Researcher: The target is a phasin protein from Desulfoluna, possibly just one domain of it: MTDKHVHIAGANKEIAANLQGEKKNFTPLTQGAGHAVQSIAQSIAIAVQDSVDTMRSMATVQSATIGVATQKYIETRDHDYVPITEHCKSNLTNTVDYWERVGMTGASILKSYKEIFQK

The starting design is a 71-residue minibinder: MDKKKIKKQIKGLEEVVELLEKSVDEHEEQLEELDDDDVIKKFKKVIKDISDAAEKIEDIIDKLEEVLKNS

Structure prediction before any mutation:
Amino acid sequence: MTDKHVHIAGANKEIAANLQGEKKNFTPLTQGAGHAVQSIAQSIAIAVQDSVDTMRSMATVQSATIGVATQKYIETRDHDYVPITEHCKSNLTNTVDYWERVGMTGASILKSYKEIFQK
Amino acid sequence: MDKKKIKKQIKGLEEVVELLEKSVDEHEEQLEELDDDDVIKKFKKVIKDISDAAEKIEDIIDKLEEVLKNS
């Protein structure tokens, strides 16, 4: 288990907590700030969900392509199919890394906005 | 509600893990038909990297489920 896994779980938890909490707890003087934080949290949640959808689409396409390319190598012994499988794997793992970055960036943005409004 | 959004994320992530694990299983079966040591090594690395990505996602699913339990 890596530090990146812990950070992403924390980011998703922080995003969820902000969405849940923002509807109740602001004084009249901070009402506009509360709405701004809630709006940003909602936008970030949408971005995180979009990145999950992207991972699912990439997993579908790249996994199928890896299977076909490997079978083509088995049938033809053409070594050009080997780099294809490696490239598809990289596309897949890069999408997972992208999802991690969206979650971490979202958590960082929310933290920054909360610090601004606390002052 | 916020619990519904977390559950939707978990479901999407579980679908990704299932796709990756199916890919690992299929590729491992295909490895049995290979006889070139260098090609086998490269395909084993492909399998390992996909399996590691799935494990990373599973770790996050576990933490999201913990959030649901505590909310």

How does it sit?

Modeller: Every structure and outcome here is computed, not measured. The binder lays two helices along the target's helices. In the first, Leu13 and Val16 cover target Val52, Met55 and Trp99, while Glu15 pairs with target Arg56. The connecting loop lies by target Tyr73, Ile74 and Arg77. The second helix runs back past target Val82, Lys89 and Glu100 to the N-terminal helix.

Researcher: The first round is Q9W, in the binder's first helix. What happens?

Modeller: Predicted binding is reduced. Gln9 only grazes the target, whereas tryptophan packs against target Ala45 and Val48 and hydrogen-bonds to Gln49. However, binder Ile6 leaves target Ala16, and binder Lys56 loses its salt bridge to Glu100. The bulky ring may cost more elsewhere than it gains locally.

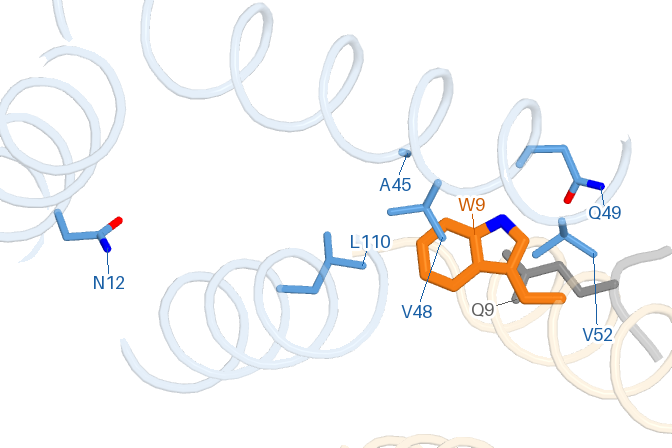
Q9W near target Ala45, Val48 and Gln49, with the old side chain gray, the new one orange and target residues blue. The close-ups each come from a single predicted structure, whose polar contacts are dashed; the description keeps to bonds found in a majority of the models.

Researcher: What about D36N, in the loop?

Modeller: Predicted binding is essentially unchanged. Aspartate and asparagine both just brush target Tyr73 and His79, so the charge seems to matter little. The starting design remains the parent, the best so far, on which each mutation is made.

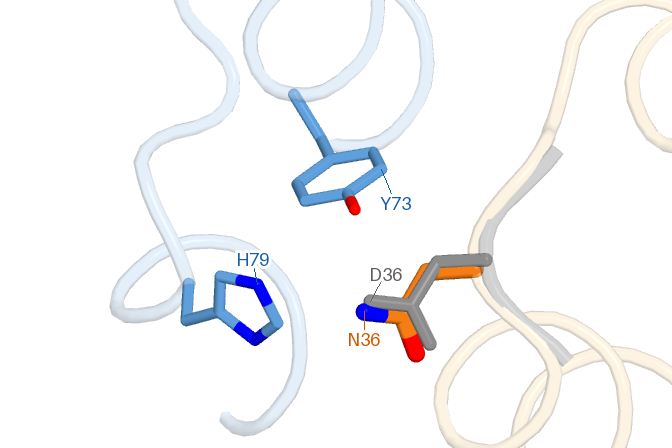
D36N beside target Tyr73 and His79.

Researcher: And K63F, late in the second helix?

Modeller: The binder is far less likely to bind, by the model. Lys63 lies against target Val6 and Ala9; phenylalanine instead meets target Ile44, Gly106 and Ala107 in a shifted pose. The binder's first helix loses contacts with target Ala16 and Ala59, and binder Asp59 approaches the like-charged target Glu100. The ring may favor another patch at the expense of the overall fit.

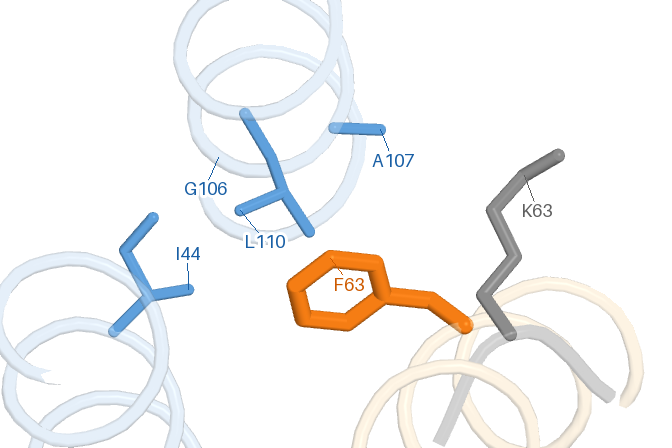
K63F with target Ile44, Gly106 and Ala107, the old binder overlaid on the new pose.

Researcher: Back in the loop, how does D35T fare?

Modeller: It makes no real difference to predicted binding. Asp35 forms a salt bridge with target Arg77, which threonine hardly reaches. Binder Lys5 picks up target Leu19, so either that compensates or the bridge contributes little.

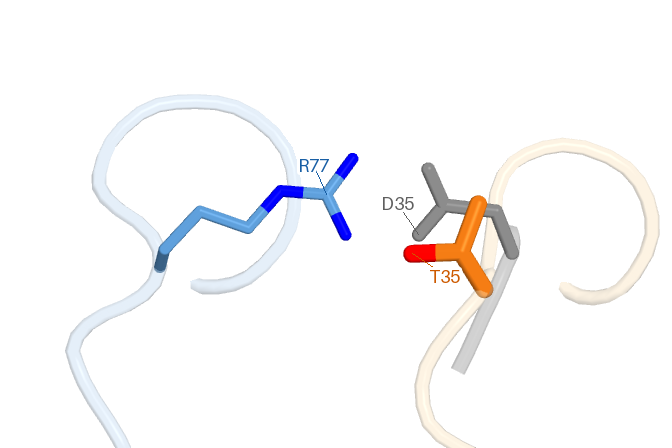
D35T next to target Arg77.

Researcher: What does L13M do in the first helix?

Modeller: Predicted binding holds steady. Methionine covers target Val52 and Trp99 just as leucine does, and binder Ile57 gains a contact with target Met55. Either hydrophobic chain appears to suit this patch.

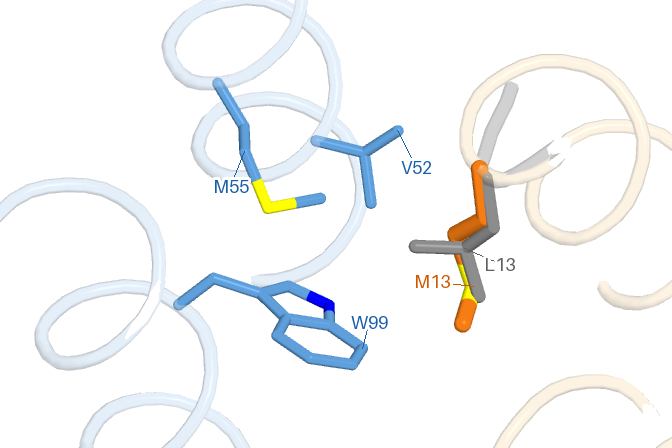
L13M among target Val52, Met55 and Trp99.

Researcher: And I57F, in the second helix?

Modeller: Predicted binding is sharply reduced. Ile57 rests on target Val96, but with phenylalanine the model finds no reliable placement for the binder. The ring may be too large, though there are no trustworthy contacts to confirm that.

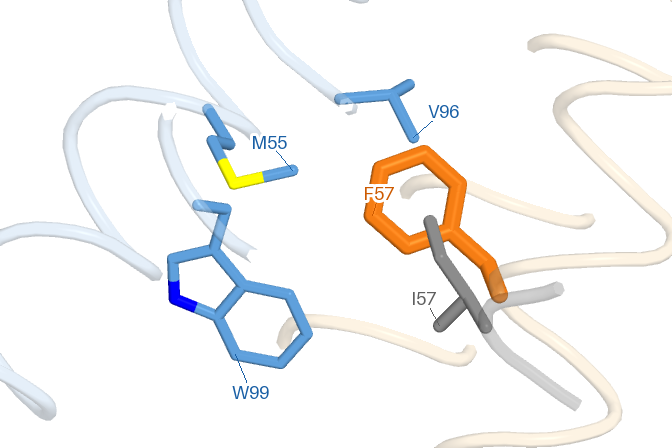
I57F near target Met55, Val96 and Trp99.

Researcher: What comes of L34A, in the loop?

Modeller: The design is about as likely to bind as the parent, by the model. Leucine's packing on target Tyr73 and Ile74 goes, and alanine only skims Arg77. Binder Phe43 now reaches Tyr73, and Val39 and Lys42 add contacts nearby, which may offset the loss.

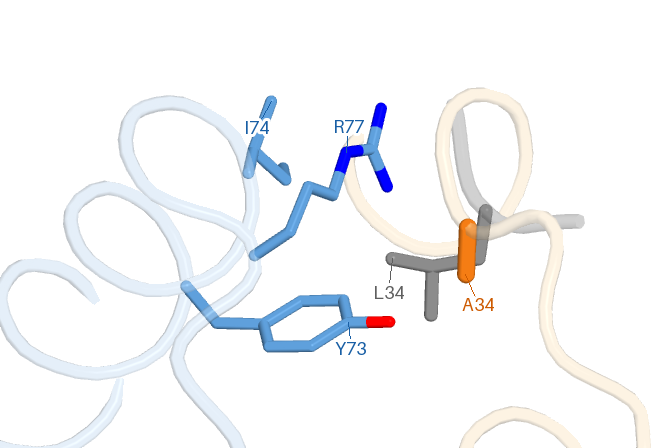
L34A with target Tyr73, Ile74 and Arg77.

Researcher: How about L19Y, midway along the first helix?

Modeller: That lowers predicted binding. Both side chains sit on target Ala59, and binder Ile50 even gains target Leu92, so the contacts don't explain the drop. A large ring with a polar tip may simply fit this spot less well.

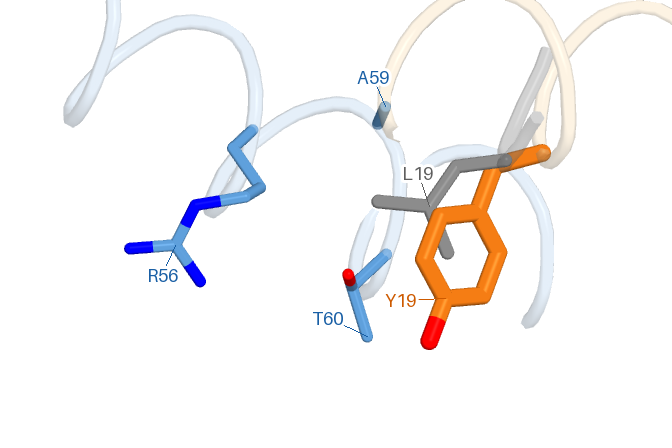
L19Y facing target Arg56, Ala59 and Thr60.

Researcher: Returning to binder position 63, what does K63Y give?

Modeller: Predicted binding stays about level. Tyrosine gives up lysine's packing on target Val6 and only grazes Ala9, while binder Lys8 leaves target Gln49. An aromatic ring is therefore not harmful here in itself; perhaps the hydroxyl discourages the shift seen with phenylalanine.

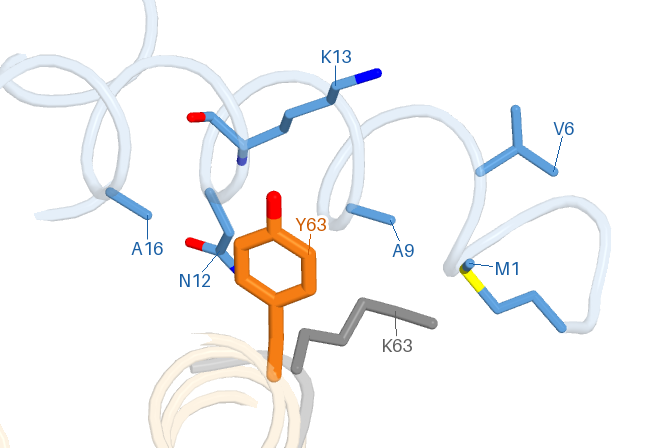
K63Y near target Val6, Ala9 and Asn12.

Researcher: What about K56M, also in the second helix?

Modeller: The model makes this design much less likely to bind. Lys56 packs against target His5 and forms salt bridges with Asp97 and Glu100. With methionine, similar in shape but uncharged, no dependable pose emerges. That suggests this acidic patch needs a positive partner.

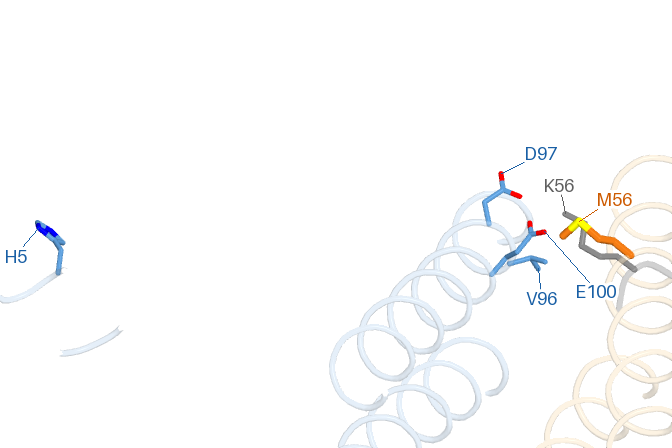
K56M beside target His5, Asp97 and Glu100.

Researcher: And S23D, in the first helix?

Modeller: Predicted binding falls steeply. Ser23 only lightly touches target Ser63, yet with aspartate the binder's position becomes uncertain. A larger, charged group may be hard to accommodate between the helices, but the contacts cannot settle it.

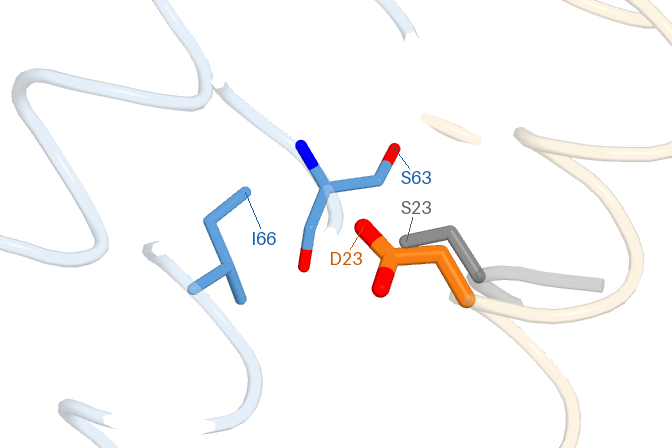
S23D opposite target Ser63 and Ile66.

Researcher: What follows from V16S, in the same helix?

Modeller: A large reduction in predicted binding. Valine packs against target Met55 and Arg56, and serine scarcely reaches either. Binder Asp59 also leaves target His5, and new contacts from binder Leu19, Leu20 and Ile50 don't make up for the losses. A small polar group probably leaves this hydrophobic site underfilled.

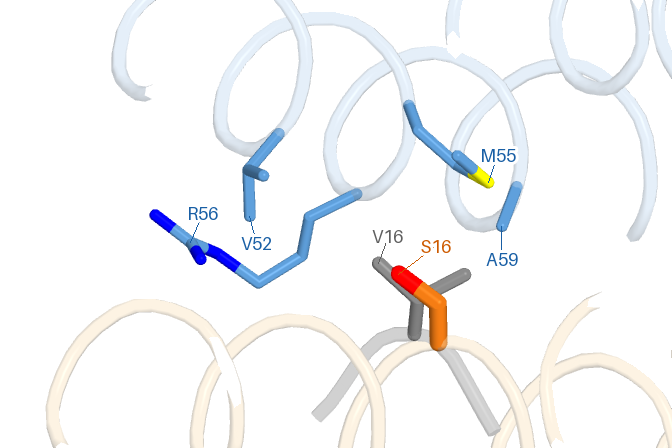
V16S with target Met55, Arg56 and Ala59.

Researcher: How does F43M go, early in the second helix?

Modeller: Predicted binding is improved, and this becomes the parent. Phe43 packs on target Thr70, Val82 and Thr85, whereas methionine merely brushes Ile66 and Thr70. Elsewhere, binder Lys42 gains target Glu86, Val46 gains Ile66 and Ile57 gains Trp99, though Lys63 loses Val6. The slimmer, flexible chain may let the whole helix settle better.

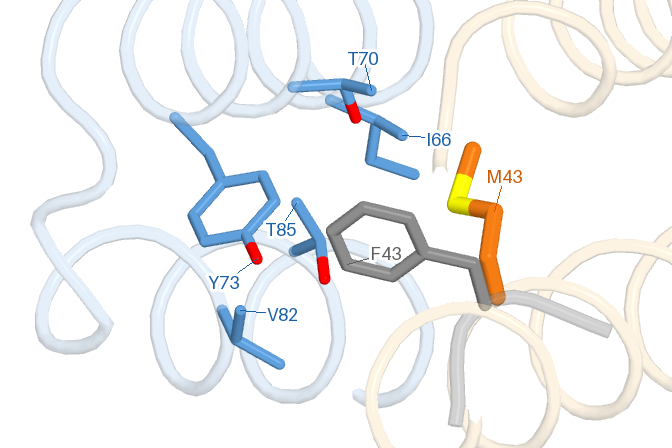
F43M among target Ile66, Thr70, Val82 and Thr85.

Researcher: On that parent, what does L19I do?

Modeller: The design is more likely to bind, by the model, so the mutation is kept alongside F43M. Isoleucine rests on target Ala59 just as leucine does, leaving the gain unexplained by contacts. Taken with the tyrosine result, it suggests a site sensitive to shape.

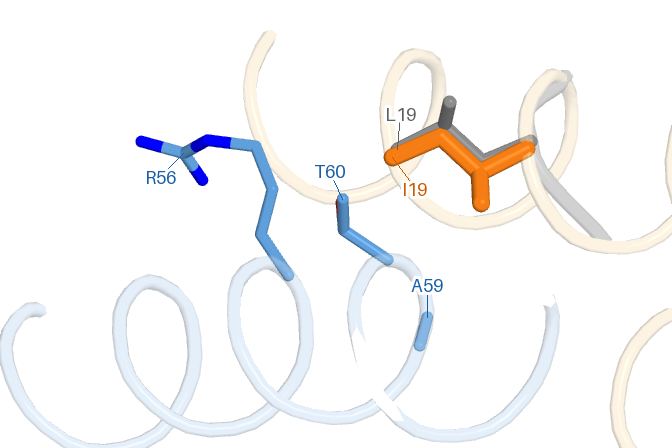
L19I facing target Arg56, Ala59 and Thr60.

Researcher: And Q30H, late in the first helix?

Modeller: Predicted binding is reduced, so the parent stands. Gln30 hydrogen-bonds to the backbone of target Gly67 and packs on Thr70. Histidine keeps Thr70 and adds Ile74, but lacks that bond. Binder Ser23 also loses the hydrogen bond it makes to target Ser63 in the parent, and binder Ile50 leaves target Leu92. Glutamine's flexible amide probably reaches the backbone more easily than a ring can.

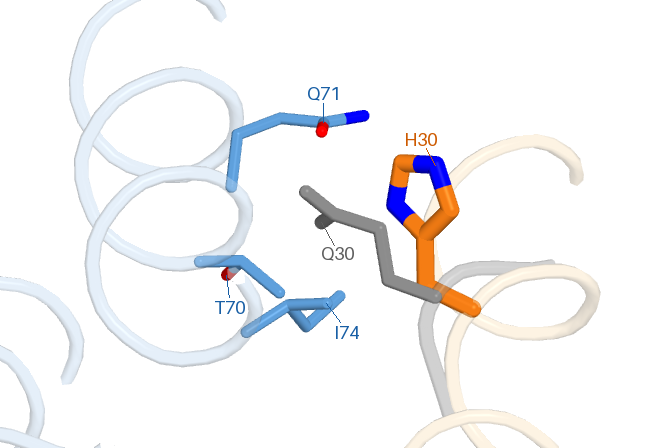
Q30H with target Thr70, Gln71 and Ile74, the old binder overlaid on the new pose.

Researcher: What about H27Q, one turn earlier?

Modeller: It improves predicted binding and is carried forward. Both residues pack on target Ile66, so the differences lie elsewhere. Binder Asp2 gains target Ala16, Met43 gains Thr70 and Ile50 gains Lys89, while the Ser23 hydrogen bond and Val46's contact with Ile66 go. Glutamine may allow a better overall seating, though no single contact accounts for it.

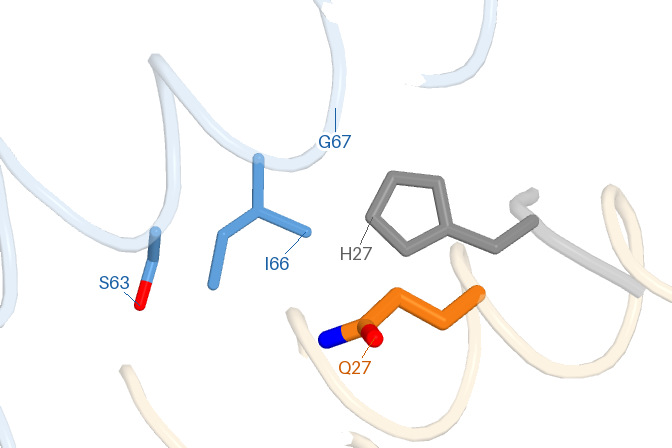
H27Q near target Ser63, Ile66 and Gly67.

Researcher: Which design comes out best?

Modeller: The one combining F43M, L19I and H27Q. It is far more likely to bind than the start, by the model, and its interface is confidently predicted.

Its sequence is: MDKKKIKKQIKGLEEVVEILEKSVDEQEEQLEELDDDDVIKKMKKVIKDISDAAEKIEDIIDKLEEVLKNS

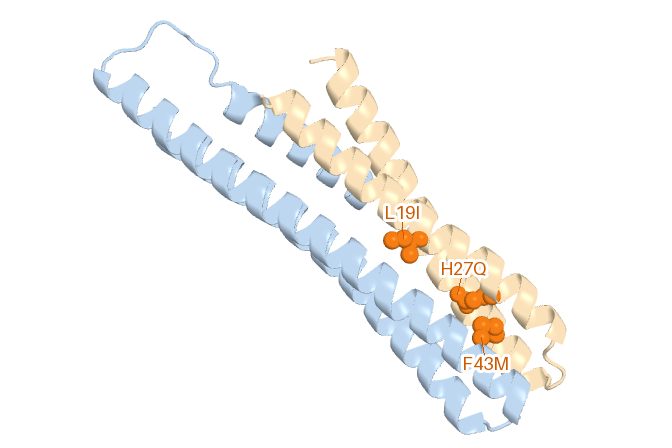
The final complex, with the target pale blue, the binder pale orange and side chains that differ from the start as orange spheres.

Researcher: So what does this target want from a binder?

Modeller: The predictions favor a closely fitted hydrophobic strip with specific polar anchors. On the binder, that means valine at 16 against target Met55 and Arg56, leucine or methionine at 13 over Val52 and Trp99, isoleucine at 19 on Ala59, and isoleucine at 57 on Val96 and Trp99. They favor lysine at binder position 56 for target Asp97 and Glu100, glutamine at 30 for the Gly67 backbone, and small, neutral serine at 23. Flexible chains do better than the starting rings at 27 and 43, with glutamine by target Ile66 and methionine by Thr70.

Binder loop positions 34 to 36 tolerate the substitutions tried, and 63 accepts tyrosine but not phenylalanine. The predictions argue against bulky aromatics at 9, 19 and 57, histidine at 30, aspartate at 23, a small polar residue at 16, and removing the charge at 56.